# Antibody Fv design against a Pseudarthrobacter Hpt domain-containing protein

Target sequence: MIDGVNPQVIQDLGRELNSPHAALRFLTDFLAMLPQRFTRIQSAVAAQDSEDAMDAVLSLKITAAMTGASETEAGCLALQASIKNEDFAVAQIQTRQLGDIVARLNQAAQPFSRAQGSFGPCAERR

Starting Fv, numbered sequentially along each chain: VH: EVQLVESGGGLVQPGGSLRLSCAASGFTISKYSIHWVRQAPGKGLEWVGAIQPEEGRTNYADSVKGRFTISADTSKNTAYLQMNSLRAEDTAVYYCARGFDLLIFGFLQYWGQGTLVTVSS VL: DIQMTQSPSSLSASVGDRVTITCRASQVRIKALAWYQQKPGKAPKLLIYAVSNLRSGVPSRFSGSGSGTDFTLTISSLQPEDFATYYCQQPILYILTFGQGTKVEIK

Computed backbone of the complex, before any changes:
């Protein structure tokens, strides 16, 4: 159980994929990639790079939606609107708010991540 | 200017091998996913596989799994598709494309011109 | 796994017509969808990503909509340069799946 992730969403994904293991792998990867996705958002917003900021925020929003990380998804949705309007002053405030959400999720995920034996993304190898 | 240039296509016999290159410029491939997509003559698009060079992660379509290997050399800003045990149905134009982000999958924003691979006796 | 079915497979329309192309996912609710345009002899070009976001430089006559399993690409007023084949694409998990394509021909 990870506070900030609705487990029903991952269970539904597992049924739709006919593979609970694939859904769990996706959740593991989402949590492992969370710092990198946030850092990209932060950098793109600071640089006022509208295209990269939109790509970065949509990457986190979509994967958060697929895992049931609804608070993270909502933070991304708010930020998406500001980037679309090129309001980078508001976007920087929202990025800090998203950072708090991501930090709480990352902290809540520590027991799960230790059980899976890795914090980093893992390449498909063999 | 973001550019991807495929090379290495040609004629090869069934059972043979071929290595395609995807040279990238205008961006650093380690920060993106690189995808291979193929299109058989007169047919639609078929995703082949992808790599995230920074994470070292790969994934493949079932039709090529075990026969094709995607790799990257970040010092050369180049991705590769090694194709082994080639079959006639592998005949296609092979595109490389830059994916959206750190996801193995995603939206394919930039595409190369394609390189033709013909598998024929 | 996830199959994407486009409708129609081909159509003929006149310049100025409104054109609608649909894309349906077979069994998985998807959260993101892209549309690509491909002209003969050229690489595909991304038009729309994340269901409804127009890529920079794409004319505003193109729009995307939909949710769940059903998605639509609309060209509000068809232009001569819109003669092409259009593909939808889902990016779910580690496998990308394209629709079979819709060929748009000028009548």
């Amino acid at each position: 159980m990870i506070d900030g992730v609705n487990p029903q969403v991952i269970q539904d994904l597992g049924r739709e994929l006919n593979s609970p293991h694939a859904a769990l792998r996706f959740l593991t990867d989402f949590l492992a990639m969370l710092p990198q996705r946030f850092t990209r958002i932060q950098s793109a917003v600071a640089a006022q790079d509208s295209e990269d900021a939109m790509d970065a925020v949509l990457s986190l929003k979509i994967t958060a939606a697929m895992t049931g990380a609804s608070e993270t998804e909502a933070g991304c949705l708010a930020l998406q609107a500001s980037i679309k309007n090129e309001d980078f002053a508001v976007a920087q405030i929202q990025t800090r708010q998203l950072g708090d959400i991501v930090a709480r999720l990352n902290q809540a995920a520590q027991p799960f991540s230790r059980a899976q034996g890795s914090f980093g993304p893992c390449a498909e190898r063999r | 200017e973001v550019q991807l240039v495929e090379s290495g296509g040609g004629l090869v016999q069934p059972g043979g091998s071929l290595r395609l290159s995807c040279a990238a410029s205008g961006f650093t491939i380690s920060k993106y996913s690189i995808h291979w997509v193929r299109q058989a003559p007169g047919k639609g698009l078929e995703w082949v596989g992808a790599i995230q060079p920074e994470e070292g992660r790969t994934n493949y379509a079932d039709s090529v799994k075990g026969r094709f290997t995607i790799s990257a050399d970040t010092s050369k800003n180049t991705a590769y598709l090694q194709m082994n045990s080639l079959r006639a149905e592998d005949t296609a134009v092979y595109y490389c494309a830059r994916g959206f982000d750190l996801l193995i999958f995603g939206f394919l924003q930039y595409w190369g011109q394609g390189t033709l691979v013909t598998v024929s006796s | 796994d996830i199959q994407m079915t486009q409708s129609p497979s081909s159509l003929s329309a006149s310049v100025g017509d409104r054109v609608t192309i649909t894309c349906r996912a077979s069994q998985v609710r998807i959260k993101a969808l892209a549309w690509y345009q491909q002209k003969p002899g050229k690489a595909p070009k991304l038009l729309i990503y994340a269901v409804s976001n127009l890529r920079s430089g794409v004319p505003s006559r193109f729009s995307g909509s939909g949710s769940g399993t059903d998605f639509t690409l609309t060209i509000s007023s068809l232009q001569p340069e819109d003669f092409a084949t259009y593909y939808c694409q889902q990016p779910i998990l580690y496998i990308l799946t394209f629709g079979q394509g819709t060929k748009v021909e000028i009548k």

All structures here, and all verdicts on whether a change strengthens, weakens or preserves binding, are computed rather than measured.

## CDR-H3 and CDR-L3 contacts

The first trial is VH F107R in CDR-H3, where phenylalanine rests against target I62. Binding under this substitution is predicted to improve. The arginine leaves I62 and forms a salt bridge with target D55, while VH Y32 gains a hydrogen bond to target D52. Pairing a positive charge with this acidic stretch of helix probably outweighs the lost hydrophobic contact. The variant becomes the running best.

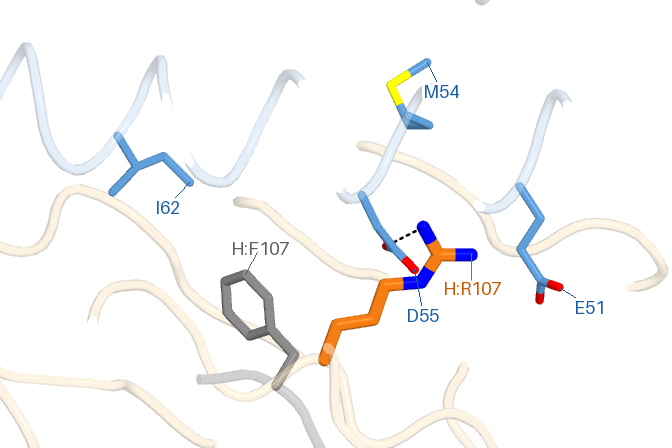
VH F107R near target E51, M54, D55 and I62, with the old side chain gray, the new one orange and target residues blue. Dashes in these pictures mark polar contacts in a single prediction; the text goes by what most predictions agree on, which may be fewer bonds.

VL I92F, in CDR-L3, replaces an isoleucine that only grazes target L17. The computed binding outlook is neutral. The ring reaches target L13, L17 and M66, but VL V28 loses its packing on target E16 and L17, so the changes may cancel. The running best stands.

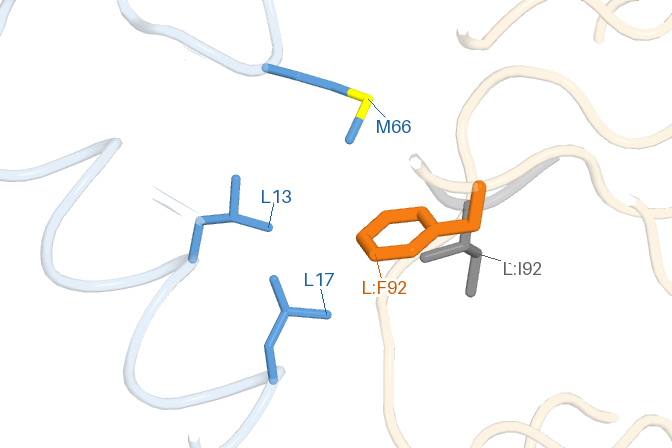
VL I92F with target L13, L17 and M66.

## VH position 100 and CDR-L1

The next trial combines VH F100S with VL A32V. VH F100 lies against target R40, D52, D55 and A56 and makes a backbone hydrogen bond to R40, while VL A32 touches target I62. Were the binder to take on both, the predicted result would be a large loss of binding. Valine still touches I62, but serine only brushes target D55 and S59. The missing ring is the likelier cause, though this pair cannot establish that. Neither substitution is kept.

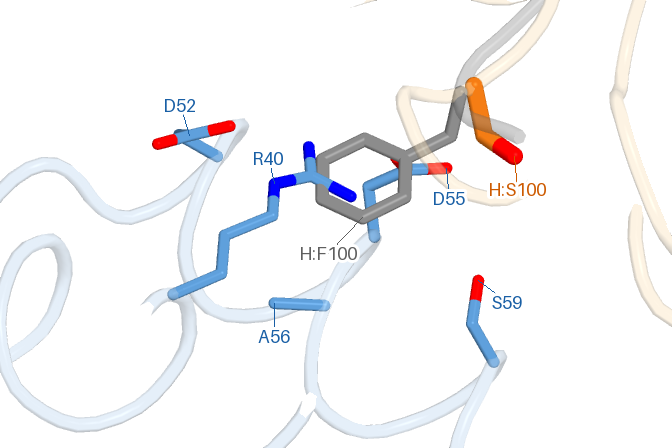
VH F100S with target R40, D52, D55, A56 and S59.

VH F100T replaces the same ring, this time alone. The variant is predicted to bind far less avidly than the running best. Threonine barely reaches target S59 and, as in the serine variant, VH K31 loses its backbone hydrogen bond to target R40 and VH Y32 its packing on target D52. Small polar side chains apparently cannot fill this space or support the neighboring CDR-H1 contacts. Phenylalanine stays.

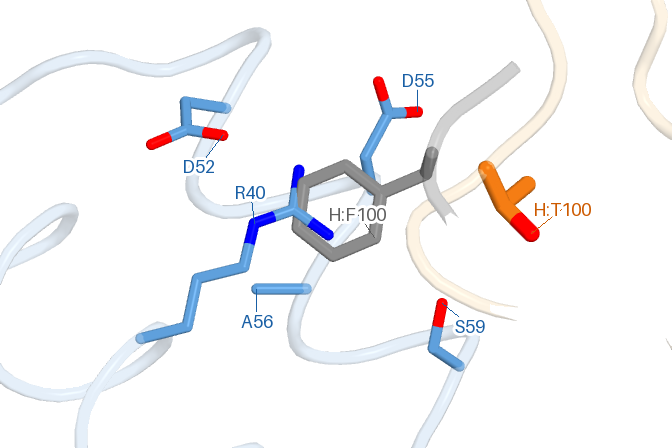
VH F100T with target R40, D52, D55, A56 and S59.

## CDR-L3, the base of CDR-H3 and the VL framework

VH R98K is tried with VL Y94R. VH R98 sits just within reach of target E51 and D52, and VL Y94 packs against target F26 and D29, hydrogen bonding to the latter. When both are introduced, the modelled complex is about as tight as before. The lysine has no stable contact. The new arginine forms a salt bridge with D29 but sits near target R25, where repulsion may offset the gain. The pair is not carried forward.

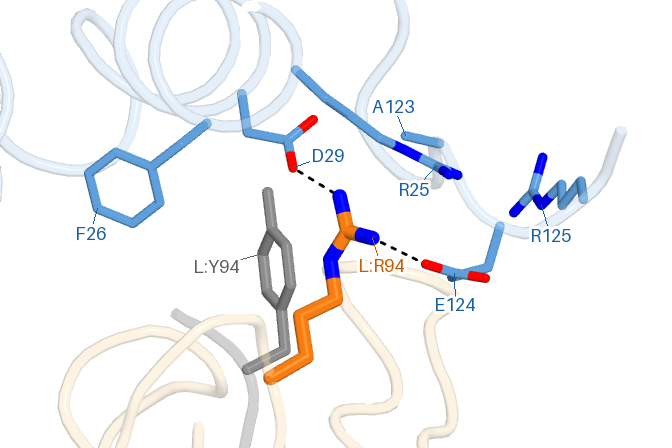
VL Y94R with target R25, F26 and D29.

VL Y49F removes the hydroxyl from a framework tyrosine lying on target M54 and L58. Predicted binding stays put. Phenylalanine keeps the same contacts, which suggests that the ring does the work on this hydrophobic patch. The running best retains tyrosine.

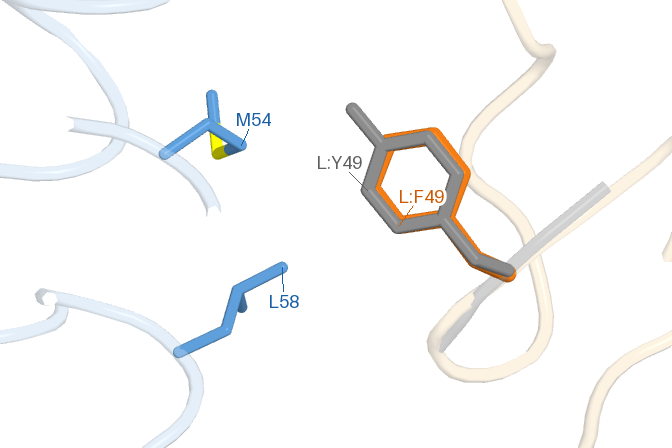
VL Y49F with target M54 and L58.

## The middle of CDR-H3 and CDR-H2

VH L103D puts an acid in place of a leucine that contacts target M33 and T63. Binding is predicted to be severely impaired. Aspartate finds no lasting partner, and VH Y32 loses its hold on target D52. A charge is probably costly to bury against this largely nonpolar surface, so leucine stays.

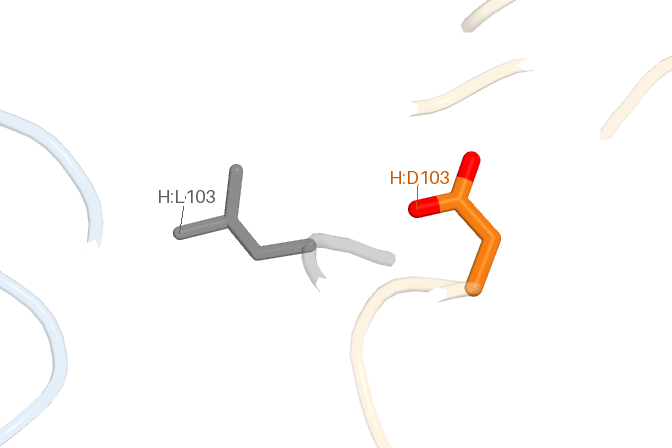
VH L103D, with the old binder laid onto the new pose and no target residue close enough to draw.

VH E55Q and VH F105L come together. VH E55, in CDR-H2, touches target M33 and forms a salt bridge with target R37, while VH F105 covers target L58, S59 and I62. The predicted outlook for binding is neutral. Glutamine gives up the salt bridge and leucine keeps only L58. These losses do not explain the unchanged prediction, though they hint that both positions have some latitude. Neither substitution is kept.

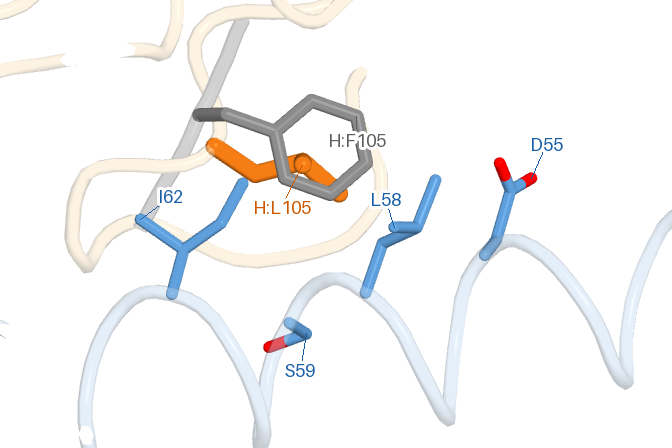
VH F105L with target D55, L58, S59 and I62.

The following trial pairs VH G56F, at a CDR-H2 glycine with no stable target contact, with VL Y49W, at the tyrosine on target M54 and L58. Taking on both would bring a large predicted loss of binding. Phenylalanine finds no partner. Tryptophan adds target D55 to the old contacts, while VH Y32 and Y110 lose packing on target D52 and E51, respectively. The larger ring may crowd the interface, or the loop may need glycine's flexibility, and the trial cannot separate these. The pair is dropped.

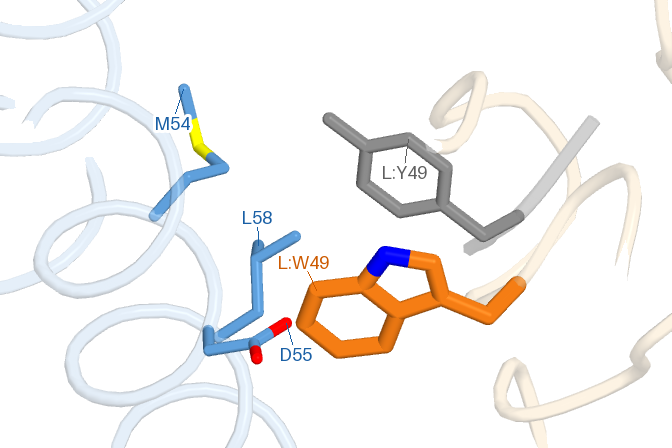
VL Y49W with target M54, D55 and L58.

## CDR-H3 along the target helices

VH I104P and VH F105Y change adjacent residues. Both touch target S59 and I62, and VH F105 also reaches target L58. This variant is predicted to bind more avidly than the running best. Proline settles against target F26, T63 and M66, while tyrosine keeps the old ring's contacts and adds target D55. Proline may stiffen the loop in a useful shape, and the hydroxyl suits an acidic neighbor, but neither can be credited alone. Both enter the running best.

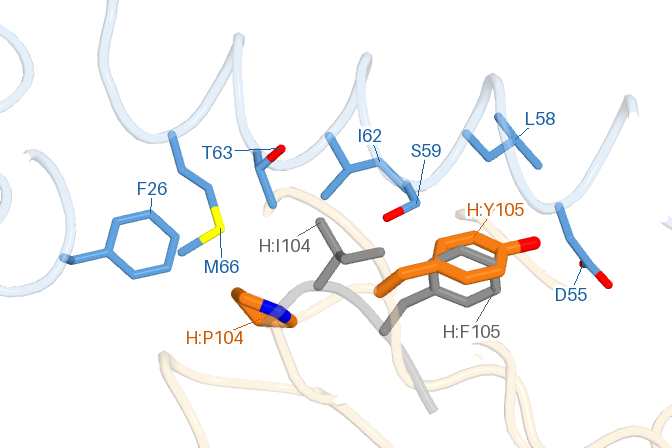
VH I104P and F105Y with target F26, D55, L58, S59, I62, T63 and M66.

VH R107D reverses the charge of the residue that forms a salt bridge with target D55. With it introduced, the modelled complex is weaker. Aspartate now sits near D55, and VH R98 and Q109 lose their polar bonds to target E51. Exchanging attraction for repulsion is the likely reason. Arginine is retained.

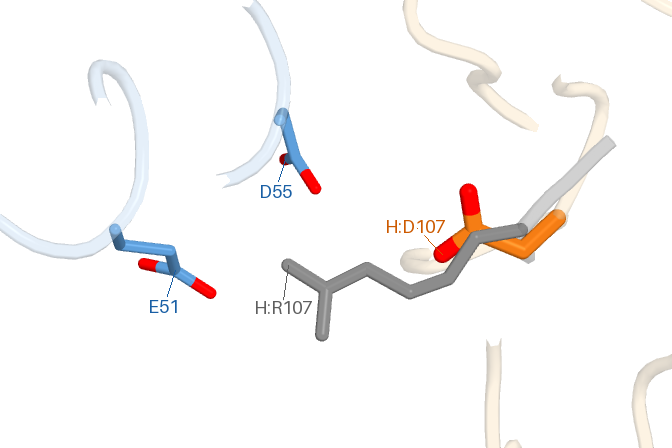
VH R107D with target E51 and D55.

## CDR-H2 and the aromatic contacts

VH Q52Y replaces a CDR-H2 glutamine that makes only glancing contact with target R40. Predicted binding goes up. The tyrosine has no stable target contact, so its own interactions do not explain the gain. VH E54 and L102 now pack against target M33, and VH F100 against target D52, which may reflect an indirect effect on loop positioning. This becomes the running best.

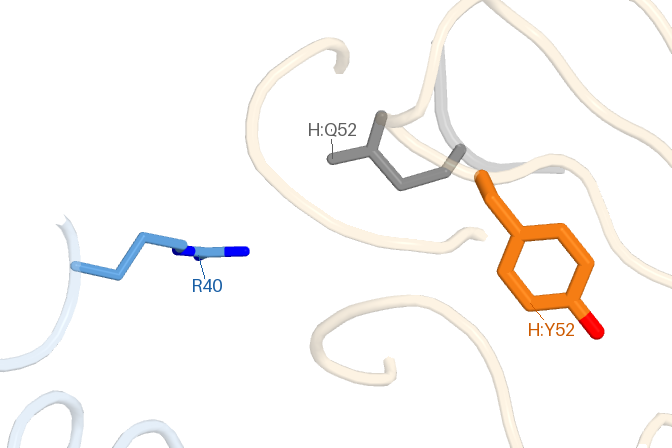
VH Q52Y with target R40.

VH Y105W is combined with VL Y94F. VH Y105 hydrogen bonds to target D55 and lies across it and target L58, S59 and I62. VL Y94 rests on target F26 and hydrogen bonds to target D29. Binding is predicted to be preserved. Tryptophan keeps the bond to D55 and most of the packing, while phenylalanine lies against F26 and D29 without a hydrogen bond. Similar aromatic coverage probably accounts for the result. Both tyrosines stay.

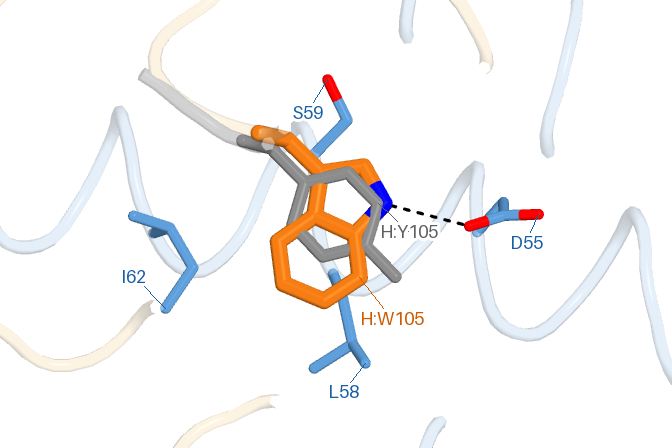
VH Y105W with target D55, L58, S59 and I62.

## Around target E51, D52 and D55

VH R107S puts a small neutral side chain in place of the arginine paired with target D55. The computed binding outlook is strongly negative. Serine makes no lasting contact, the binder shifts on the target, and VH K31 and Y32 lose their bonds to target R40 and D52. The salt bridge may help hold the pose, although charge alone does not explain why serine costs more than aspartate did. Arginine stays.

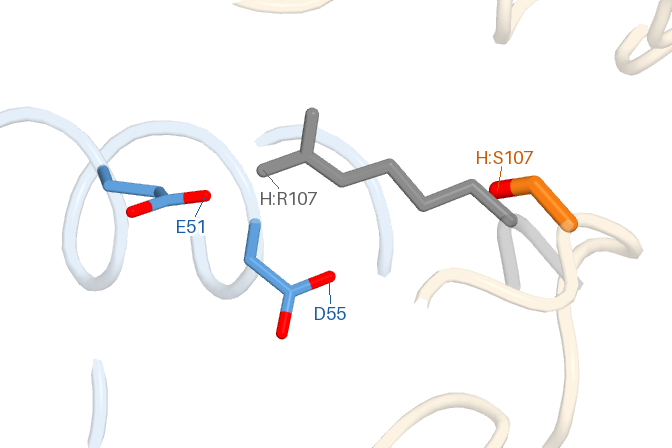
VH R107S with target E51 and D55.

VH Y32A is tried with VL N53F. VH Y32, in CDR-H1, packs against and hydrogen bonds to target D52, while VL N53, in CDR-L2, skims target L58 and Q80. Were the binder to take on both, predicted binding would fall sharply. Phenylalanine gains packing on target M54, L58 and Q80, but alanine loses D52, and the salt bridge from VH R98 to target E51 disappears. Removing the tyrosine is a plausible cause, though it is not tested alone. Neither is kept.

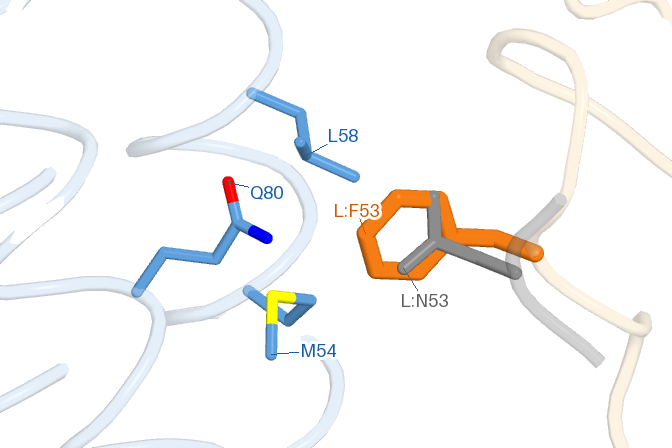
VL N53F with target M54, L58 and Q80.

## Around target F26 and D29

VH R57G is paired with VL L93I. VH R57, in CDR-H2, forms a salt bridge with target D29 but lies near the positive target R25. VL L93 touches target L17 and F26. The variant is expected to bind about as well as the running best. Isoleucine keeps both hydrophobic contacts, and glycine removes an attraction and a repulsion that may roughly balance. The running best is unchanged.

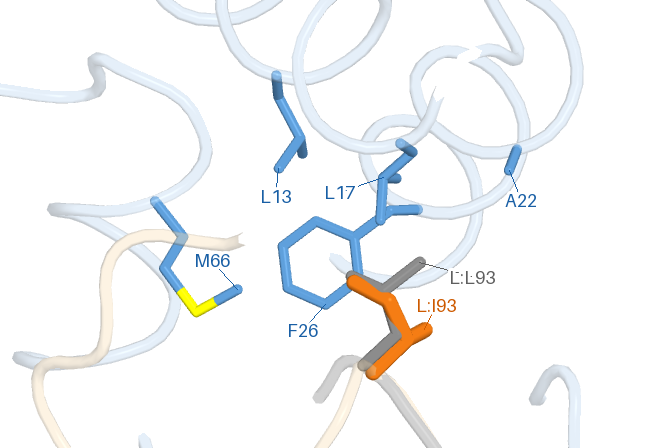
VL L93I with target L13, L17, A22, F26 and M66.

## The final design and what the target favors

The best design overall carries VH Q52Y, I104P, F105Y and F107R. It is predicted to bind far better than the starting Fv, with a confidently modelled interface.

Final sequence: VH: EVQLVESGGGLVQPGGSLRLSCAASGFTISKYSIHWVRQAPGKGLEWVGAIYPEEGRTNYADSVKGRFTISADTSKNTAYLQMNSLRAEDTAVYYCARGFDLLPYGRLQYWGQGTLVTVSS VL: DIQMTQSPSSLSASVGDRVTITCRASQVRIKALAWYQQKPGKAPKLLIYAVSNLRSGVPSRFSGSGSGTDFTLTISSLQPEDFATYYCQQPILYILTFGQGTKVEIK

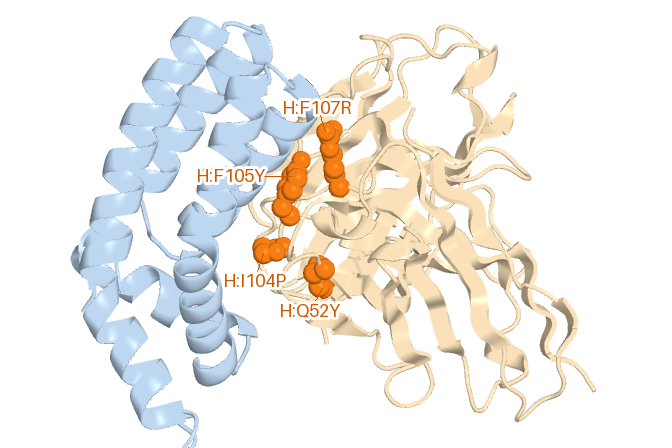
The final complex, with the target pale blue, the binder pale orange and side chains that differ from the start as orange spheres.

The predictions favor an interface led by CDR-H3, with arginine at VH 107 facing target D55, a large ring at VH 100 across target R40, D52, D55 and A56, and leucine rather than an acid at VH 103. They also favor proline and tyrosine together at VH 104 and 105, and tyrosine at VH 52 for reasons that remain unclear. VH Y32 on target D52 appears worth preserving.

On VL, tyrosine or phenylalanine at 49 suits target M54 and L58, and leucine or isoleucine at 93 suits target L17 and F26. VL 92 and 94 and VH 55, 57, 98 and 105 appear more tolerant, mostly on the evidence of paired substitutions.

The predictions argue against small polar residues at VH 100, aspartate at VH 103, and aspartate or serine at VH 107. They also disfavor VH G56F with VL Y49W, and VH Y32A with VL N53F. In these models, added hydrophobic contact on the VL side does not pay off, while the large losses all coincide with disturbed contacts around target D52.